Swapping residues in a nanobody designed against MntR

Target, the bacterial transcriptional regulator MntR: MQKSGEDYLEAVLALSEEHEKVRATDVALRLGVSKPSVNRAMKVLSQDGYIRQETYGDIHLTEKGKLKASQIYFRHKTLTSFLQEVLGVDPVIAEQDACLIEHDISSETMEKLASFLRSYQHK

Starting nanobody: QVQLQESGGGLVQPGGSLRLSCAASGFTFSNTNMSWVRQAPGEGREWVSYILPRGRTTYYADSVKGRFTIARDNVKNTLYLLMDSLKSDDTAVYYCARDWGGAYNISDLDYLDVWGQGTQVTVSS

The predicted pose of the binder on its target:
């Protein structure tokens, strides 16, 4: 399965929270993809200004990359929480479905869904 | 009860430093994104800084970049804002706030669901 650039950014953000250094091999392992696929994605993301890759292979999010990755992360978290907490979907299935939905949903729908979830959790 | 309580504000001269603290209770602090927000007299609220649950990833408004540092201690359930090189424009009430839903734009405050009471920072006027 081909991973989107957003999936790669989200992975880099998650790994950056877990470790001080992020390498292409860490990303490959997390996403279940080949290292050449990671290297190709990192070149594209670097050209778009989302990441910076050091000579020794360390991957860093730029300021632009951190902001974009956080939006993707929160979109994923909100969808997963909605599926689990509101709809009662099994956690494993909810995670898989959130991954499928998060790239195709409009920002307006996400904003309203997040607002609903916040009210539901704090009723 | 979900609660946030700021402390550490005060009067300081330009160029001075302060450390704000925010004590969190009533929720799993270590799983939560957190923000600092400030409100100057007669102004709207301005997002200042944001930190992810483990504290390795941080974000800053351009107005404070290089001068302010956000940090967290997940053992003590405490959020910090270390403010250096303070200017008169930094005079404001500073709030810590919990981000529950995230937003496409971190400076959009609508996703902050729990707020502290605030602590006043005054840079010599």
């Amino acid at each position: 399965m081909q991973k989107s650039g957003e999936d790669y950014l989200e992975a880099v953000l998650a790994l950056s929270e877990e470790h001080e250094k992020v390498r292409a091999t860490d990303v490959a392992l997390r996403l279940g993809v080949s290292k050449p696929s990671v290297n190709r994605a990192m070149k594209v993301l670097s050209q778009d200004g989302y990441i910076r890759q050091e000579t020794y292979g360390d991957i860093h999010l730029t300021e632009k990359g951190k902001l974009k990755a956080s939006q993707i992360y929160f979109r994923h978290k909100t969808l997963t929480s909605f599926l689990q907490e509101v709809l009662g979907v099994d956690p494993v299935i909810a995670e898989q479905d959130a991954c499928l939905i998060e790239h195709d949903i409009s920002s307006e729908t996400m904003e309203k869904l997040a607002s609903f979830l916040r009210s539901y959790q704090h009723k | 009860q979900v609660q946030l309580q700021e402390s550490g504000g005060g009067l300081v001269q330009p160029g001075g430093s302060l450390r704000l603290s925010c004590a969190a209770s009533g929720f799993t602090f270590s799983n939560t994104n957190m923000s600092w927000v400030r409100q100057a007299p007669g102004e709207g609220r301005e997002w200042v800084s944001y930190i992810l649950p483990r504290g390795r990833t941080t974000y800053y408004a351009d107005s404070v970049k290089g001068r302010f540092t956000i940090a967290r201690d997940n053992v003590k359930n405490t959020l910090y804002l270390l403010m250096d090189s303070l200017k008169s424009d930094d005079t404001a009430v500073y709030y810590c706030a919990r981000d529950w839903g995230g937003a496409y734009n971190i400076s959009d405050l609508d996703y902050l669901d729990v707020w502290g009471q605030g602590t006043q920072v005054t840079v010599s006027s």

The site is mostly helical. In the starting model, the nanobody's CDR2 loop lies against target Leu13, Glu17 and Lys66, while CDR3 reaches from target Leu67 and Gln71 across to Arg118 and Gln121. Residues are numbered sequentially along each chain, not by an antibody scheme. All structures and outcomes here come from computation, and none has been measured. Each round makes swaps in the working design, the best nanobody so far, and is compared with it.

1. What does p.Leu52Tyr + p.Gly55Asn do in CDR2? Prediction: The pair is expected to hurt badly. Leu52 rests against target Leu13 and Glu17, and Gly55 grazes that glutamate. The variant cannot be placed reliably on MntR, so it offers no contacts to compare. Crowding by the tyrosine ring or loss of glycine's flexibility could be responsible.

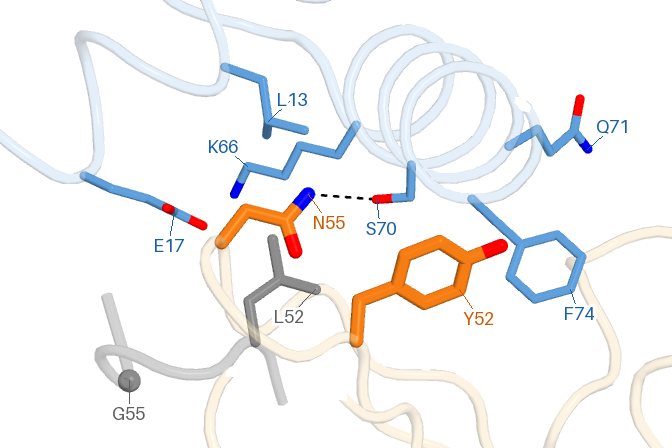
p.Leu52Tyr + p.Gly55Asn, with old side chains in gray, new ones in orange and target residues, including Leu13 and Glu17, in blue. Each close-up shows one of several predicted models, with close polar atoms joined by dashes; a bond that most other predictions lack is treated as absent in the text.

2. How does p.Arg54Gly + p.Thr57Val fare in the same loop? Prediction: It is expected to be a much stronger binder and becomes the working design. Gly54 gives up arginine's packing against target Glu17 but keeps the backbone hydrogen bond. Val57 loses threonine's side-chain bond to that glutamate, retains the other contacts and adds target Ser16. A nonpolar group may sit better beside target Leu13, though this round cannot separate the two swaps.

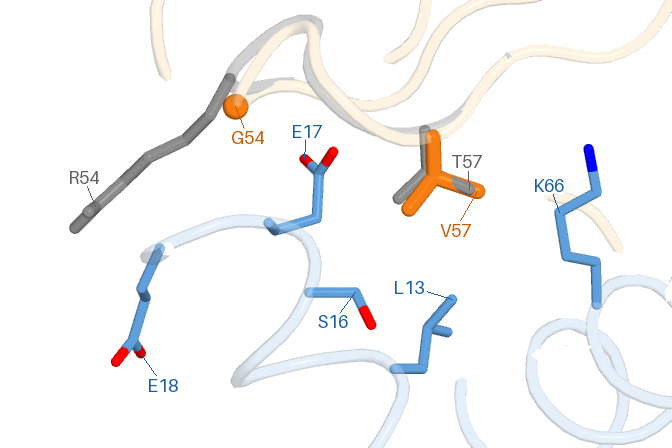
p.Arg54Gly + p.Thr57Val beside target Leu13, Ser16, Glu17 and Lys66.

3. What follows from p.Asn105Tyr in CDR3? Prediction: Binding is expected to stay about the same, and the swap is dropped. Asn105 has no steady partner, and tyrosine only brushes target Glu111, probably burying too little of its ring to matter. Nearby, the nanobody's Tyr104 loses contact with target Ser107.

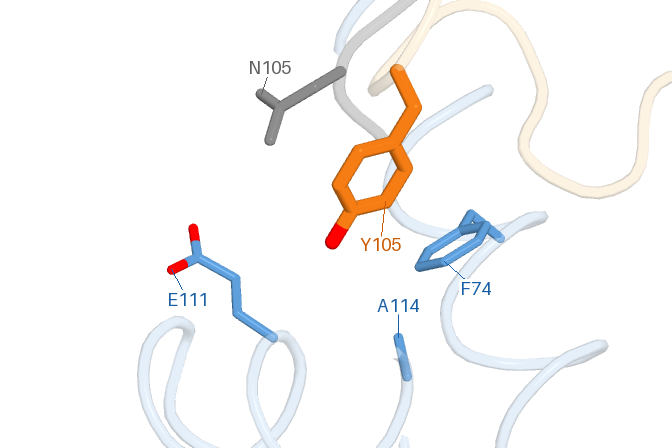
p.Asn105Tyr with target Phe74, Glu111 and Ala114.

4. What about p.Gly101Leu + p.Ile106Pro, also in CDR3? Prediction: The pair is predicted to improve binding, and both swaps are kept. Gly101 only skims target Phe74 and Thr78 in the working design, whereas leucine nestles against target Lys77, Ala114 and Arg118. The long carbon stems of lysine and arginine can suit such a nonpolar neighbour. Pro106 keeps isoleucine's contact with target Leu67 and may stiffen the loop, while the Ala103 backbone gains a hydrogen bond to target Ser70. Either swap could supply the gain.

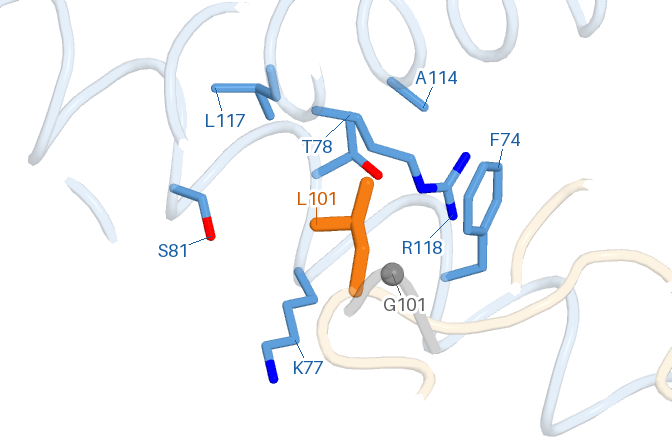
p.Gly101Leu among target Phe74, Lys77, Ala114 and Arg118.

5. What happens when p.Val57Thr restores the original CDR2 residue? Prediction: The reversal is expected to hurt, so valine stays. Threonine regains its side-chain hydrogen bond to target Glu17 but no longer packs against that residue or target Ser16. Since the two side chains are similar in shape, this suggests that nonpolar packing is worth more here than an extra hydrogen bond.

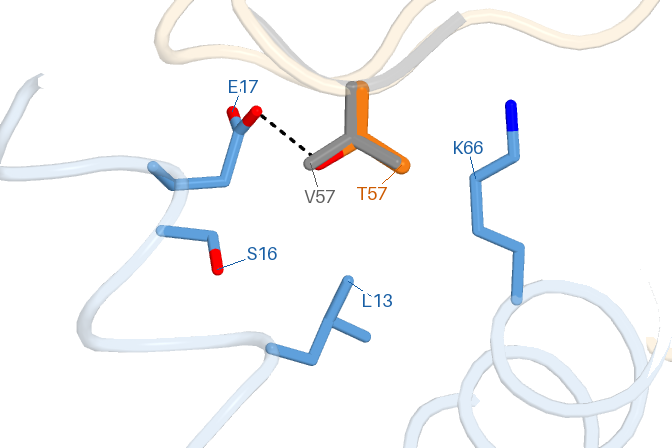
p.Val57Thr against target Leu13, Ser16, Glu17 and Lys66.

6. How does CDR2 respond to p.Leu52Gly + p.Val57Ile? Prediction: The variant underperforms in silico and is set aside. Gly52 loses leucine's contact with target Leu13 and hardly reaches Glu17. Ile57 keeps most of valine's partners but loses target Lys66. The space left by leucine is a plausible cause, although the larger residue at 57 may contribute.

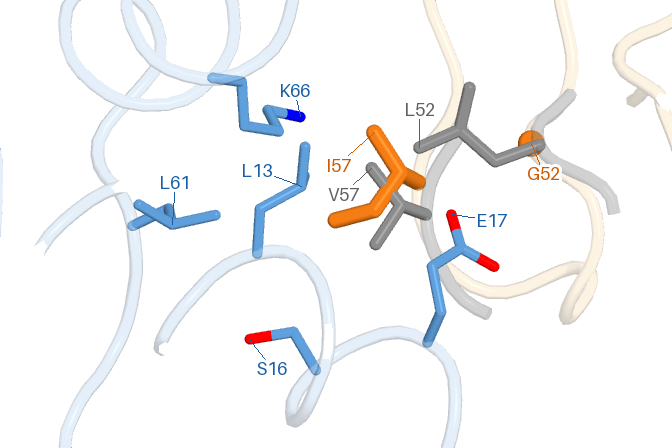
p.Leu52Gly + p.Val57Ile near target Leu13, Ser16, Glu17 and Lys66.

7. What is the effect of p.Leu52Lys alone? Prediction: This is a large predicted loss, and leucine stays. Lysine touches the same target residues, Leu13 and Glu17, so the contacts alone do not explain it. No salt bridge to the glutamate appears, and one possibility is that the new charge is partly buried without compensation.

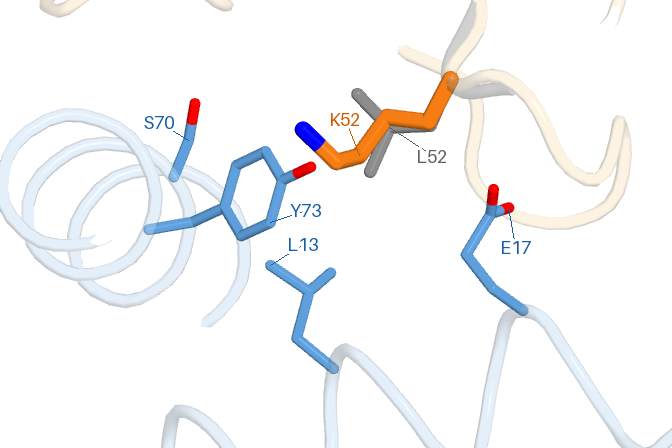
p.Leu52Lys with target Leu13, Glu17, Ser70 and Tyr73.

8. What comes of p.Arg56Gly + p.Asp99Thr, one swap in each loop? Prediction: The variant performs about equally in silico and is not adopted. Gly56 keeps the backbone bond to target Glu17 but sheds arginine's packing against target Ser16, Glu17, His19 and Glu20. Thr99 loses aspartate's salt bridge to target Arg118. Meanwhile, nanobody Asn33 and Pro53 pick up target Tyr73, so gains and losses may cancel.

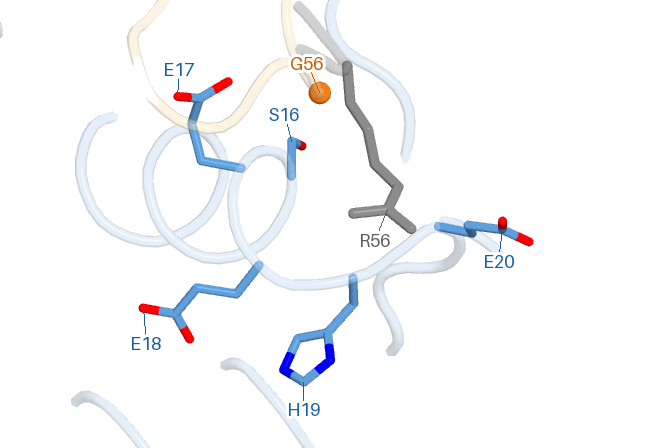
p.Arg56Gly alongside target Ser16, Glu17, His19 and Glu20.

9. How does p.Pro53Ile fare in CDR2? Prediction: It is expected neither to help nor to hurt, and proline stays. Pro53 makes only glancing contact with target Glu17. Isoleucine, which has the backbone NH that proline lacks, forms a backbone hydrogen bond to it. That bond may merely offset the lost rigidity.

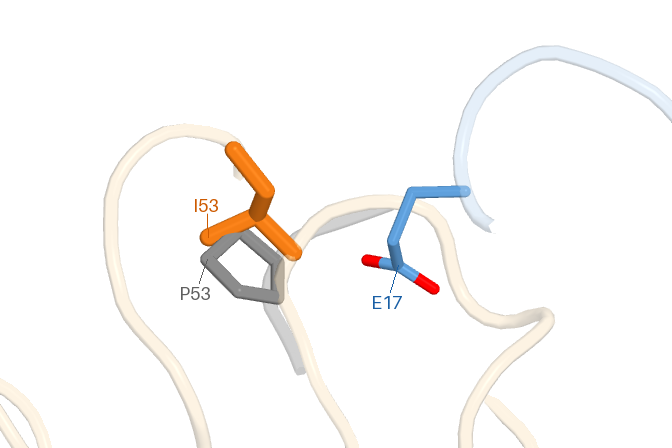
p.Pro53Ile next to target Glu17.

10. What does p.Thr58Trp + p.Tyr59Ile do at the end of CDR2? Prediction: Modelled binding is essentially unchanged, and neither swap is kept. Position 58 bonds to target Lys66 through its backbone, which tryptophan also does. Ile59 still leans on that lysine but loses tyrosine's hydrogen bond to its backbone. CDR3 trades some contacts too, with Ala103 leaving target Ser70 for Phe74, at no evident net cost.

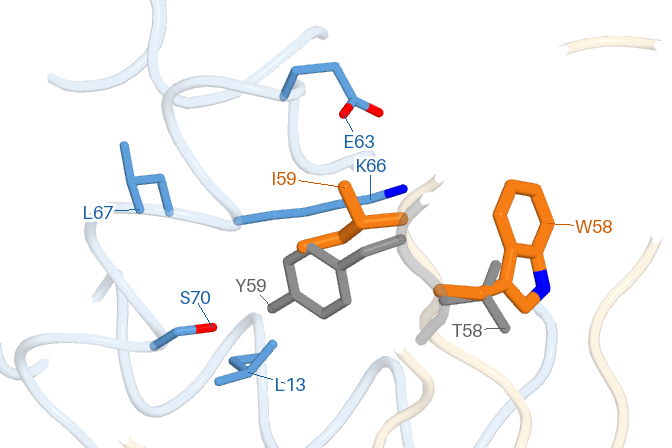
p.Thr58Trp + p.Tyr59Ile by target Lys66, Leu67 and Ser70.

11. How does CDR3 take p.Gly102Gln + p.Tyr104Leu? Prediction: Together they are predicted to impair binding, and the pair is dropped. Where glycine scarcely meets MntR, Gln102 forms a hydrogen bond to target Ser70 and lies against Tyr73. Leu104 keeps tyrosine's partners, target Gln71 and Phe74, but nanobody Ala103 loses its bond to target Ser70. Leucine may fit that surface less well than a flat ring, though this round isolates neither swap.

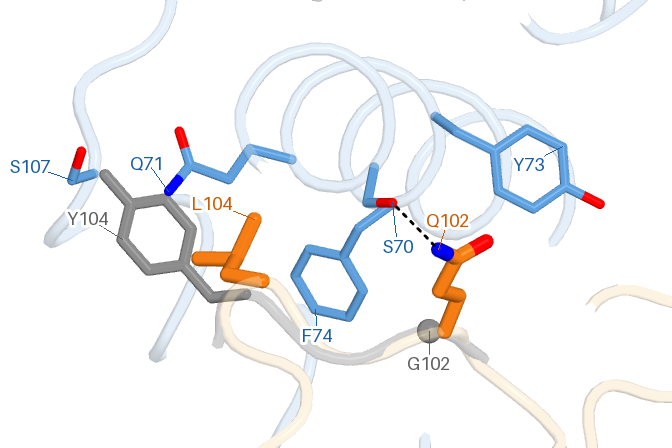
p.Gly102Gln + p.Tyr104Leu with target Ser70, Gln71, Tyr73 and Phe74.

12. What results from p.Tyr59Val + p.Ala103Thr, spanning both loops? Prediction: The variant is expected to be a weaker binder and is not kept. Val59 touches target Lys66 and Leu67 but lacks tyrosine's hydrogen bond. Thr103 meets target Phe74 and loses alanine's backbone bond to target Ser70. Both bonds also vanish in round 10 without penalty, so their loss is an incomplete explanation.

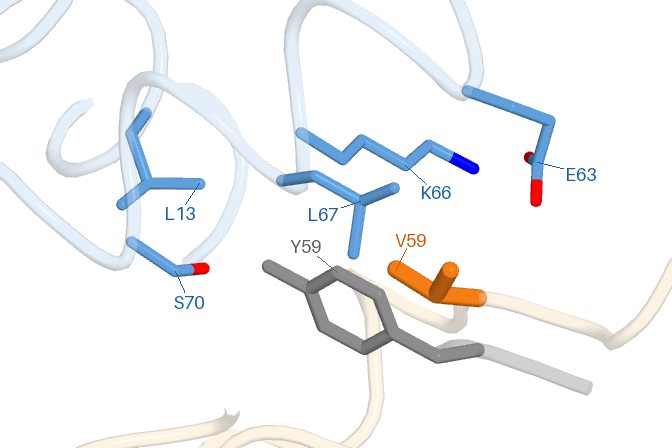
p.Tyr59Val near target Glu63, Lys66, Leu67 and Ser70.

13. What about p.Trp100Thr + p.Tyr104His in CDR3? Prediction: The computed outcome is a draw, leaving the working design as it is. Thr100 keeps the backbone bond to target Lys77 but loses tryptophan's contact with target Gln121. His104 lies against target Gln71 and Phe74 as tyrosine does, suggesting that a smaller aromatic ring can serve there.

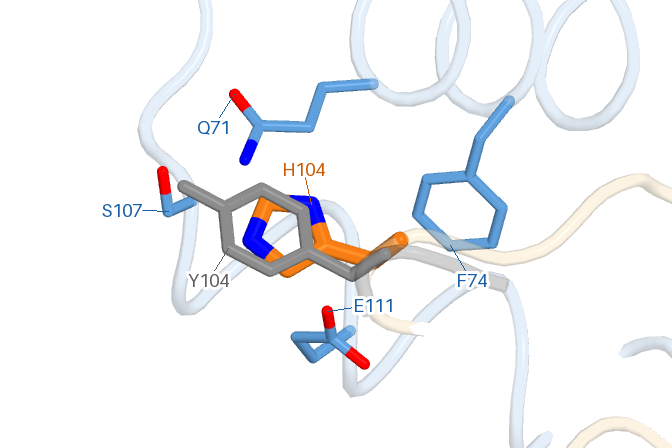
p.Tyr104His beside target Gln71 and Phe74.

14. What does p.Arg56Thr do in CDR2? Prediction: It is predicted to impair binding severely, so arginine stays. Threonine adds hydrogen bonds to target Glu17 and the Ser16 backbone but gives up arginine's broad packing. Nanobody Val57 also loses target Ser16, and Ala103 its bond to target Ser70. Glycine is tolerated here in round 8, so threonine's branching may distort the loop, or that round's second swap may mask the cost of losing arginine.

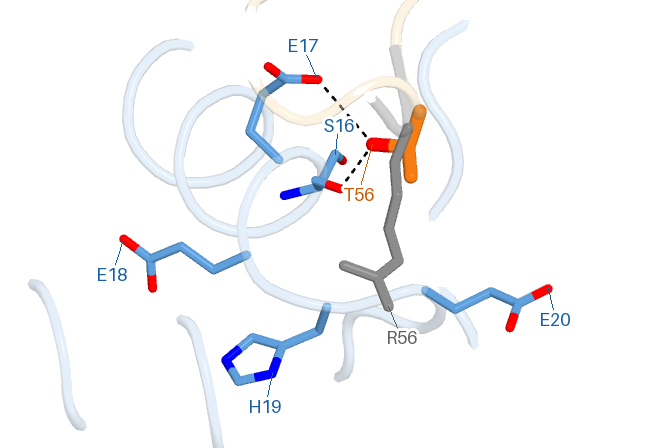
p.Arg56Thr with target Ser16, Glu17, His19 and Glu20.

15. How does p.Asp99Val fare near the start of CDR3? Prediction: The swap is expected to help and joins the working design. Aspartate's salt bridge to target Arg118 disappears, and valine has no lasting contact with MntR. Its neighbour Trp100, however, now rests on that arginine and forms a hydrogen bond to target Gln121, while Leu101 leaves target Ala114. The benefit seems indirect, perhaps because tryptophan's new position is worth more than a salt bridge that competes with water.

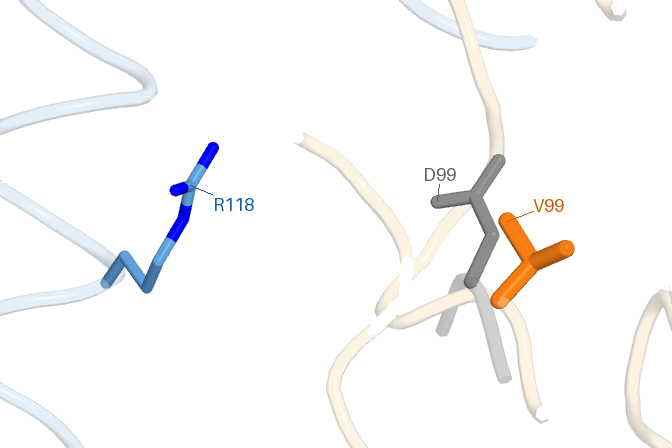
p.Asp99Val with target Arg118.

16. What happens with p.Gly102Gln on its own? Prediction: It outperforms the working design in silico and is carried forward. Glycine only grazes target Phe74, whereas glutamine lies against target Tyr73 and Phe74 and bonds to Ser70. Further along CDR3, the Tyr104 backbone bonds to the same serine, and Asn105 engages target Leu67 and Gln71. This points to p.Tyr104Leu as the likelier liability in round 11, although position 99 also differs between the rounds.

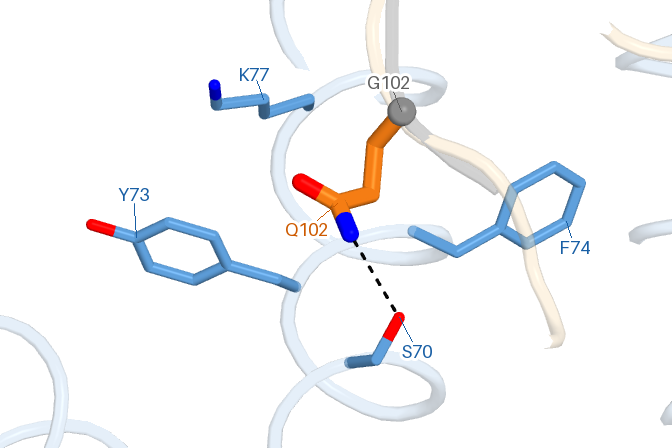
p.Gly102Gln among target Ser70, Tyr73, Phe74 and Lys77.

17. What follows from p.Gln102Asn + p.Pro106Tyr in CDR3? Prediction: The pair brings a large predicted loss and is discarded. Asparagine, one carbon shorter than glutamine, loses the bond to target Ser70 and only brushes Tyr73 and Phe74. Tyr106 gives up proline's contact with that serine and scarcely meets target Leu67. Nanobody Ala103 and Tyr104 lose their backbone bonds to the serine too, and framework Lys65 loses its salt bridge to target Glu63. Shorter reach, an altered loop shape or both may be responsible.

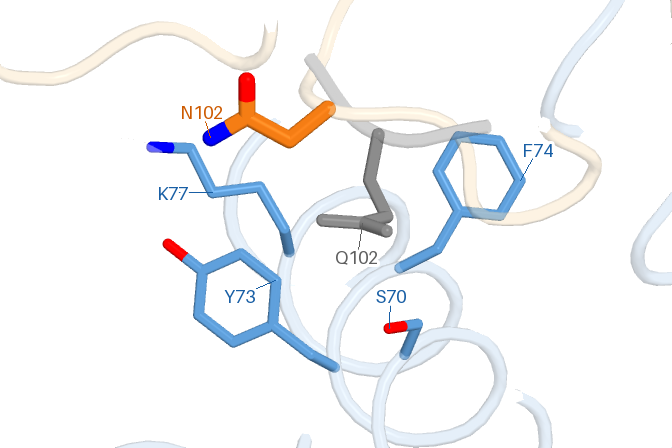
p.Gln102Asn with target Ser70, Tyr73, Phe74 and Lys77.

The best design overall is the one from round 16, which is expected to be a much stronger binder than the start and has a confidently modelled interface. It carries p.Arg54Gly + p.Thr57Val + p.Asp99Val + p.Gly101Leu + p.Gly102Gln + p.Ile106Pro.

Final nanobody: QVQLQESGGGLVQPGGSLRLSCAASGFTFSNTNMSWVRQAPGEGREWVSYILPGGRVTYYADSVKGRFTIARDNVKNTLYLLMDSLKSDDTAVYYCARVWLQAYNPSDLDYLDVWGQGTQVTVSS

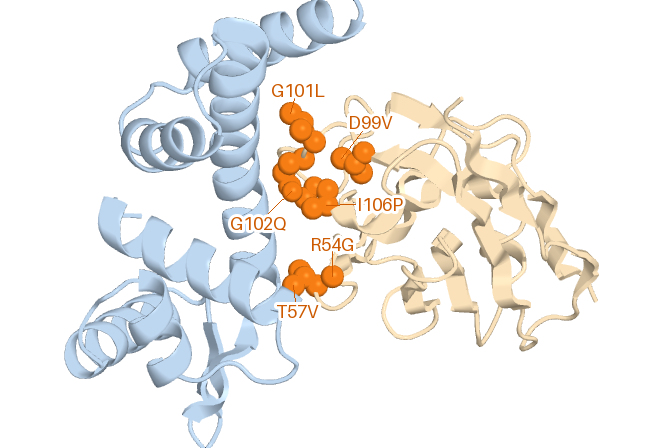
The whole final complex, with MntR in pale blue, the nanobody in pale orange and side chains that differ from the start as orange spheres.

What does MntR want from a binder? In CDR2, the predictions favor nonpolar Leu52 and Val57 against target Leu13, with backbone hydrogen bonds to target Glu17 and Lys66. The long Arg56 side chain lies along target Ser16, His19 and Glu20, and framework Lys65 pairs with target Glu63.

In CDR3, they favor glutamine at 102, which is long enough to bond to target Ser70 while touching Tyr73 and Phe74. The backbones of nanobody residues 103 and 104 bond to the same serine. Valine is preferred to aspartate at 99, apparently letting Trp100 settle against target Arg118. A ring at 104, leucine at 101 and proline at 106 have support only from paired swaps, and Leu101 is not among the final design's main contacts.

The predictions argue against lysine at nanobody position 52 and threonine at 56 or 57. Less certainly, because they come in pairs, they disfavor glycine or tyrosine at 52, leucine at 104, valine at 59 with threonine at 103, and asparagine at 102 with tyrosine at 106. Around target Glu17 in particular, they favor keeping close packing over trading it for extra side-chain hydrogen bonds.